# Side-chain changes in a minibinder against ribosomal protein uL23

Target, large ribosomal subunit protein uL23: MGIIIKPLVTEKMTAITEKLNRFGFIVRPEANKLEIKSEIEALYNVTVVDVNTVRYSGKNKSRYTKTGLISGRTNAYKKAIVTLKEGDTIDFYSNI

Starting binder: DSEELFDDLDDLMDKAMDIIAVLIKLSEENGLLSLKTLSAMFDRAMKPISAANDAVEAEEEQQ

In silico complex, binder last:
Amino acid sequence: MGIIIKPLVTEKMTAITEKLNRFGFIVRPEANKLEIKSEIEALYNVTVVDVNTVRYSGKNKSRYTKTGLISGRTNAYKKAIVTLKEGDTIDFYSNI
Amino acid sequence: DSEELFDDLDDLMDKAMDIIAVLIKLSEENGLLSLKTLSAMFDRAMKPISAANDAVEAEEEQQ
């Protein structure tokens, strides 16, 4: 519990969610696919058939800035794209 | 070193998602691509990226 930080909500992800029924999540960088699958299934009472992940290592602060603060990484996190069984969906408002 | 690979994979996923989002919008306008086809294209883009990310993570954890 607690590996899912928040939904991944961007304009491109919203289109994919609405049309293809794939759901994006921001999760802790140390989470693996099995943990992500289990957490989502428990939280939303759905069946997850696939999880695709990529770790974000904080690249947006690795460049020169006008402040000169580039030695540290920004918050690392993992993007998870979850594919549900046909007929399943995640409804943030009706289950919680 | 591995940080560059993670950044490249994240960028690649974002670009793939951009392309699929555009195809979804075009399909809504003209109906040329089915949802089944769009889903297959999405999965074909995401799975290799995710697998590469998994491999890099496994290498990193072995150290």

All structures are modeled, and every effect on binding is predicted rather than measured.

## The target helix and the stretch around Val54

The first candidate carries M17L, E28D, K47T and N53W. Binder Met17 touches target Lys12 and Ile16, Glu28 and Lys47 pair with target Lys19 and Asp50, and Asn53 hydrogen-bonds to the target's Arg55 backbone. Predicted association is disfavored relative to the starting design. Leu17 adds target Ile81, but losing the Asp50 salt bridge and the backbone bond may outweigh that.

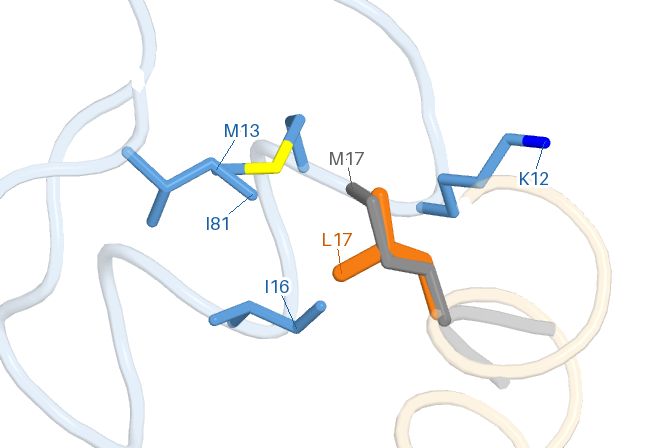
M17L, with the old side chain gray, the new one orange, and target Lys12, Met13, Ile16 and Ile81 blue. Throughout, dashed lines are the polar contacts of just the one model drawn; the discussion ignores those that don't recur across predictions.

E3A, M17E, I20T and L35Y replace Met17, a salt-bridge partner of target Arg73 (Glu3), and two residues grazing target Leu20. They are expected to leave binding as is and are not kept. Glu17 pairs with target Lys79 and Tyr35 rests on target Lys19 and Leu20, perhaps offsetting the lost bridge.

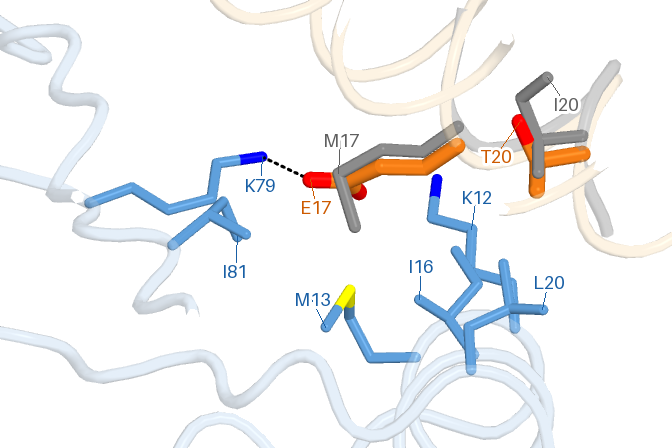
M17E and I20T with target Lys12, Ile16, Leu20 and Lys79.

D10E, L35H, N53Q and E57D alter, among others, the acids paired with target Lys79 and Lys78. Swapped into the starting design, they impair modeled binding. Glu10 turns to target Ser57 and Asp57 to target Arg55, apparently poor substitutes for the lysines, while Gln53 lacks the backbone bond.

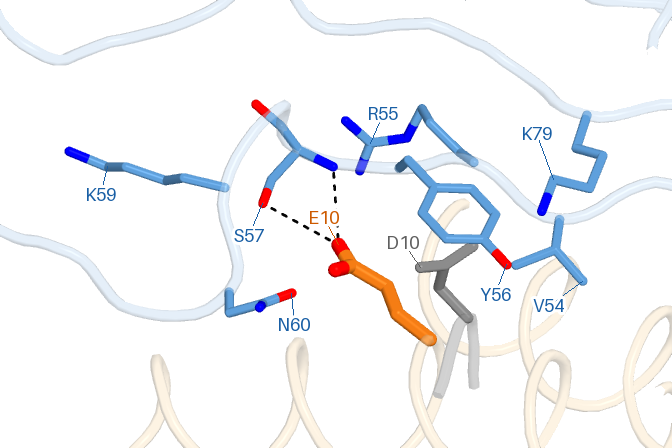
D10E with target Tyr56, Ser57 and Lys79.

L9I and K25R, at sites with little or no contact, accompany F42V and S50D. Binder Phe42 lies against target Ile16, Leu20, Arg22 and Ile81, and Ser50 hydrogen-bonds to target Lys33. Grafting these on loosens the predicted grip. Asp50 pairs with Lys33, but Val42 seems too small to reach Ile16 and Ile81, and binder Lys47 loses its salt bridge.

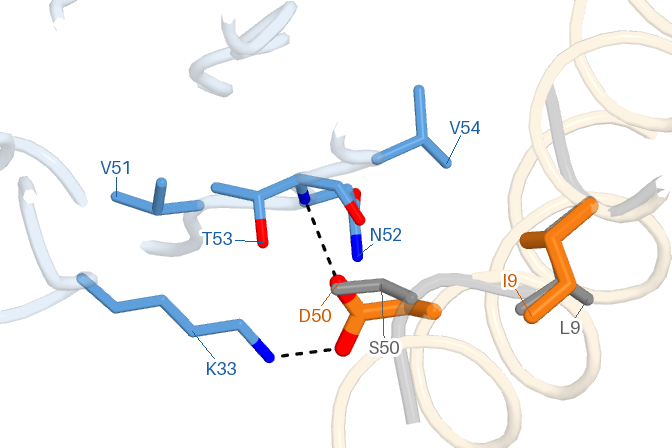
S50D and L9I with target Lys33, Asn52, Thr53 and Val54.

Next come M17E, I24R, N53H and E60H. Binder Ile24 sits against target Ile16, Lys19 and Leu20, and Glu60 pairs with target Arg55. The prediction is a large loss in affinity. The binder cannot be placed reliably, so its contacts offer no explanation, though arginine plausibly suits a greasy site beside a lysine poorly.

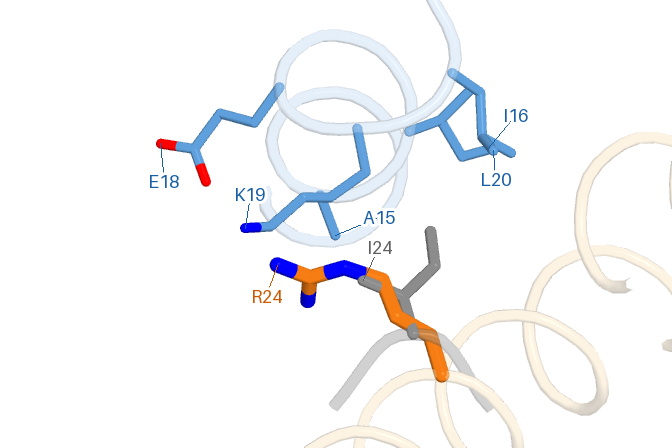
I24R with target Ile16, Lys19 and Leu20.

I49L alone changes a residue with no persistent target contact. For this binder, computed association is on par with the starting design, which is retained. Leu49 only brushes target Thr53 and Val54, probably too lightly to matter.

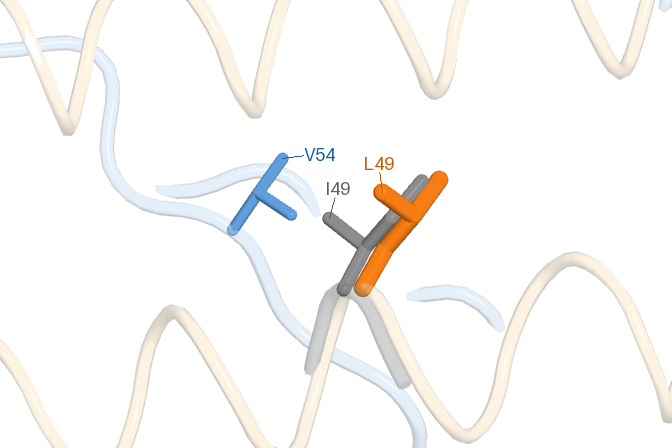
I49L with target Val54.

## The target's Ser57 loop and Leu20 patch

E3Y, D7W, S39N and S50T replace residues that bond to target Arg73 (Glu3), Ser57 (Asp7), and Lys33 and Thr53 (Ser50), plus the lightly engaged Ser39. The set is expected to weaken binding. Neither new aromatic finds a steady partner, and hydrogen bonds from Asn39 to target Arg22 and Thr50 to target Asn52 seemingly fail to compensate.

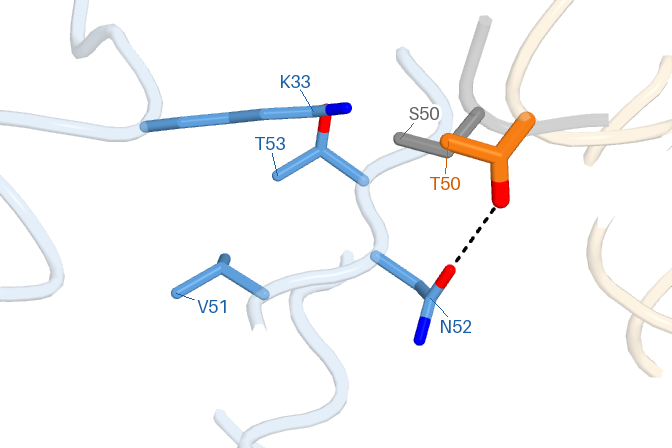
S50T with target Lys33, Asn52 and Thr53.

D7E, L35E, F42Y and D54E affect the residues meeting target Ser57, the Leu20 patch and Lys33. Introduced together, they do not alter predicted binding and are set aside. Glu7 pairs with target Lys59, Glu54 retains Lys33, and Tyr42 keeps most of the ring's contacts, suggesting largely equivalent chemistry.

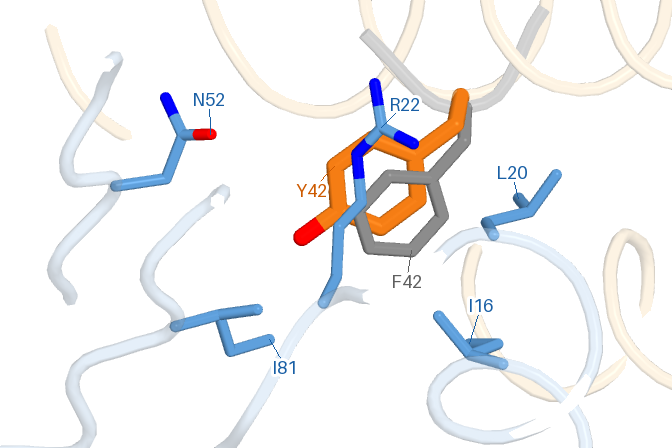
F42Y with target Ile16, Leu20, Arg22 and Ile81.

D7N, D10H, L35Y and S39A replace the acids bonded to target Ser57 and Lys79 and two residues skimming target Leu20. Grafting them onto the starting design improves its modeled grip, making this the best design so far. Asn7 hydrogen-bonds to the target backbone at Ser57 and Gly58, while His10 nestles among target Val54, Tyr56 and Tyr77, bonding to the last. Tyr35 and Ala39 both cover Leu20. Either cluster could supply the gain, although Tyr35 brought no net benefit with its earlier companions.

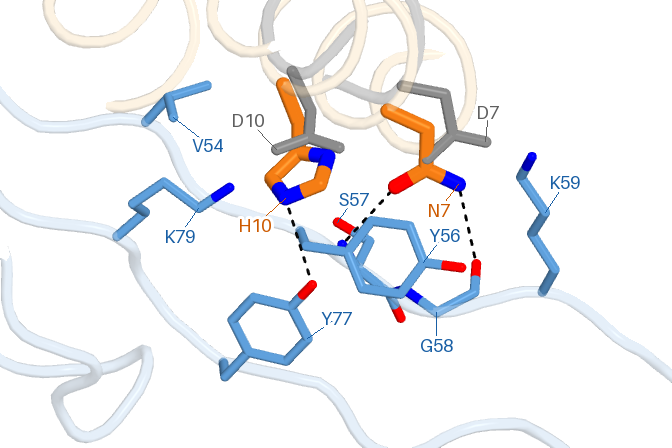
D10H and D7N with target Val54, Tyr56, Ser57, Gly58 and Tyr77.

E3D, M17I, L38I and N53T are added to that design. The outgoing residues meet, respectively, target Arg73, Lys12 and Ile16, Leu20 (faintly), and Val54 and Arg55. The computed result is a gain in affinity, and all four are carried forward. Asp3 and Ile17 preserve their contacts, Ile38 settles on Leu20, and binder Thr53 touches target Thr53 and Val54 without the backbone bond. Closer nonpolar packing may be responsible.

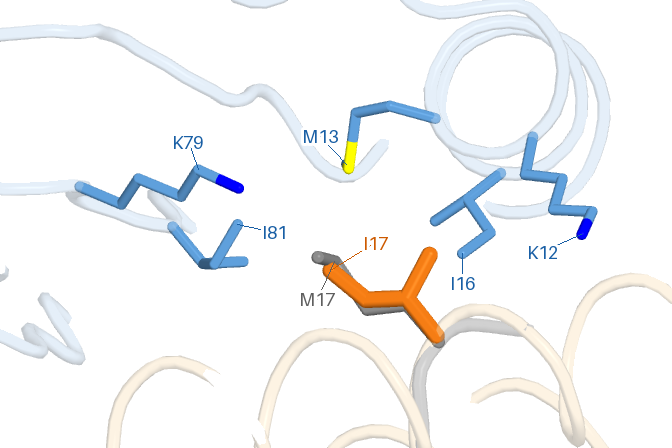
M17I with target Lys12, Met13 and Ile16.

F6N, Y35D, K47G and T53V change residues touching target Arg55, Lys19 and Leu20, Asp50, and Val54. For this binder, predicted association is disfavored relative to the best design so far. Asn6 gains a hydrogen bond to target Ser57, but Asp35 scarcely reaches its patch. Gly47 forfeits the salt bridge and may also destabilize its helix.

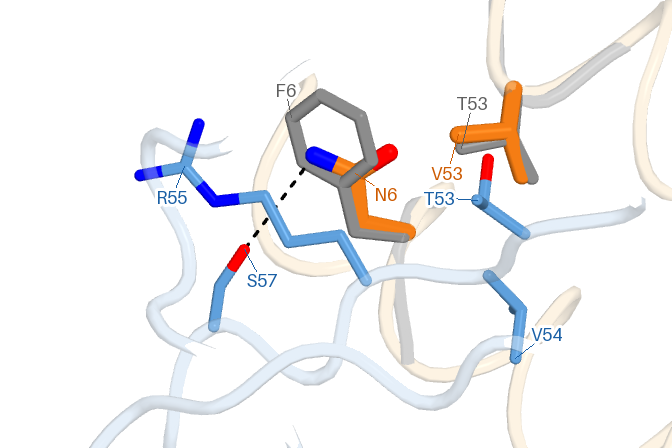
T53V and F6N with target Thr53, Val54, Arg55 and Ser57.

## The binder's N-terminal edge and the contacts around target Ile16

S2F replaces a serine that has no lasting contact with the target. It is expected to improve binding and joins the best design so far. Phe2 makes no steady contact either, so the contacts do not explain the gain.

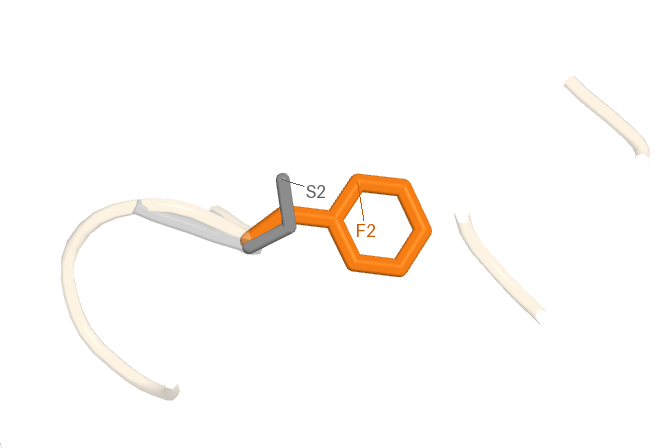
S2F, with no target residue near enough to draw.

A21V, I24A, K47R and E57D alter two residues lying on the target helix and the partners of target Asp50 and Lys78. Swapped in, they severely impair predicted binding. Val21 adds target Ala15 and Ile16, but Ala24 gives up nearly all its packing and Arg47 misses Asp50. A gap left by Ile24 is a likely contributor.

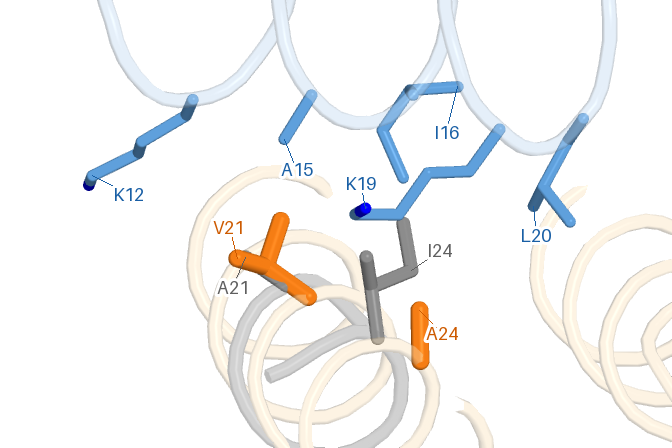
I24A and A21V with target Lys12, Ala15, Ile16, Lys19 and Leu20.

L9I, I24F, D43E and E57K revisit Ile24 and the marginal Leu9, along with the acids paired with target Arg22 and Lys78. Grafting them on greatly loosens the modeled grip. Phe24 misses target Ala15, and binder Tyr35 and Ile38 lose target Leu20, suggesting crowding by the ring. Charge may also count, since Glu43 approaches target Asp50 and Lys57 has no partner.

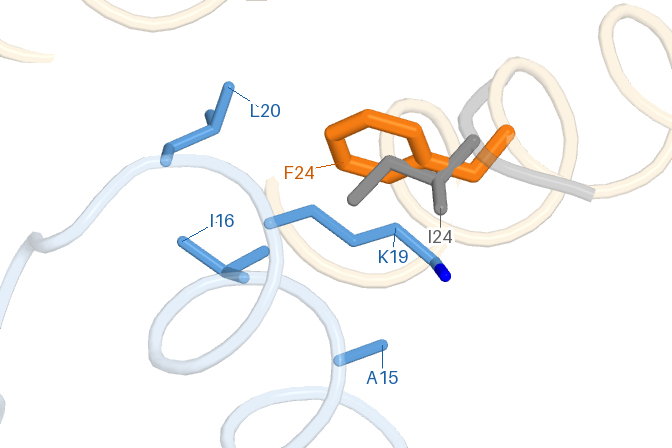
I24F with target Ala15, Ile16, Lys19 and Leu20.

F6L, I20V, Y35T and F42W replace side chains resting on target Arg55 and the patch around Ile16 and Leu20. The modeled result is a loss in affinity. Trp42 additionally reaches target Met13, but the three smaller residues keep only glancing contacts, which probably costs more.

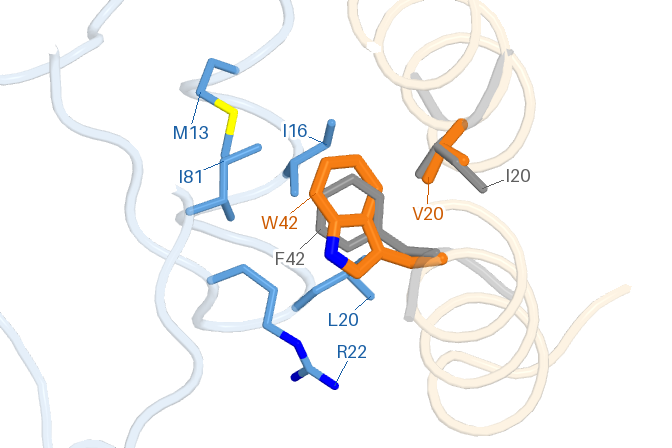
F42W and I20V with target Met13, Ile16, Leu20, Arg22 and Ile81.

## The surface around target Tyr56 and Lys79

N7D, H10D, Y35D and T53N change the residues on the target's Ser57 loop, Tyr77, Leu20 and Val54. They are expected to weaken binding. Asp10 restores the salt bridge to target Lys79 but loses Tyr77, Asp7 drops the backbone bonds, and Asp35 leaves Leu20. Any of these losses could contribute.

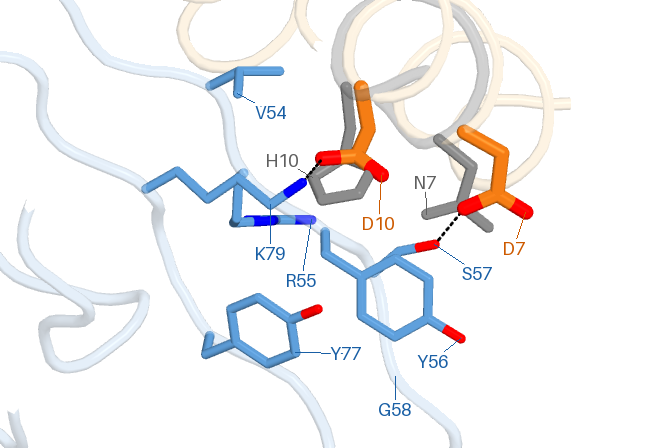
H10D and N7D with target Tyr56, Ser57, Gly58, Tyr77 and Lys79.

D1S, H10D, I17M and N30S replace two noncontacting residues, the histidine bonded to target Tyr77, and the isoleucine on target Lys12 and Ile16. The prediction is no real difference in affinity, and the changes are not adopted. Asp10 again pairs with target Lys79, and Met17 adds target Met13 and Ile81. His10 thus appears replaceable, unless methionine masks its loss.

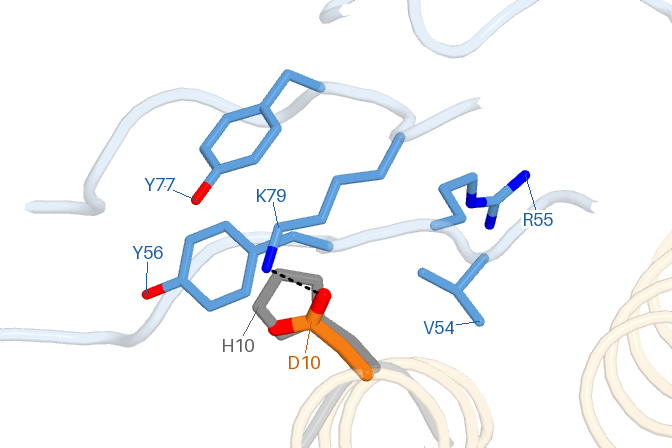
H10D with target Val54, Tyr56, Tyr77 and Lys79.

## The interface as a whole

The best design overall carries S2F, E3D, D7N, D10H, M17I, L35Y, L38I, S39A and N53T, and is predicted to bind far better than the starting binder.

Final binder: DFDELFNDLHDLMDKAIDIIAVLIKLSEENGLLSYKTIAAMFDRAMKPISAATDAVEAEEEQQ

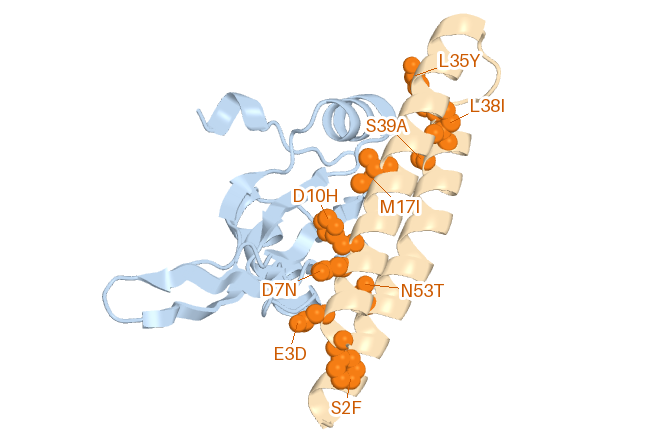
The final complex, with the target pale blue, the binder pale orange and the changed side chains as orange spheres.

The predictions favor close nonpolar coverage of target Ile16 and Leu20: isoleucine at binder position 24, an aromatic ring at 42, and support from Ile17, Ile20, Tyr35, Ile38 and Ala39. Along target Val54 to Gly58, they favor a backbone-bonding asparagine at binder position 7, histidine or aspartate at 10, and a compact threonine at 53. Phe2 helps for reasons unknown.

Binder acids at 3, 14, 18, 28, 43, 54, 57 and 60 complement the target's lysines and arginines, while binder Lys47 pairs with target Asp50. Most changes came in groups, so individual preferences remain inferences. The clearest thing to avoid is a charged, tiny or bulky replacement for Ile24, which accompanies every large predicted loss. Shrinking binder Phe6 or Phe42, replacing Ser50, and breaking the Lys47 salt bridge also appear unfavorable.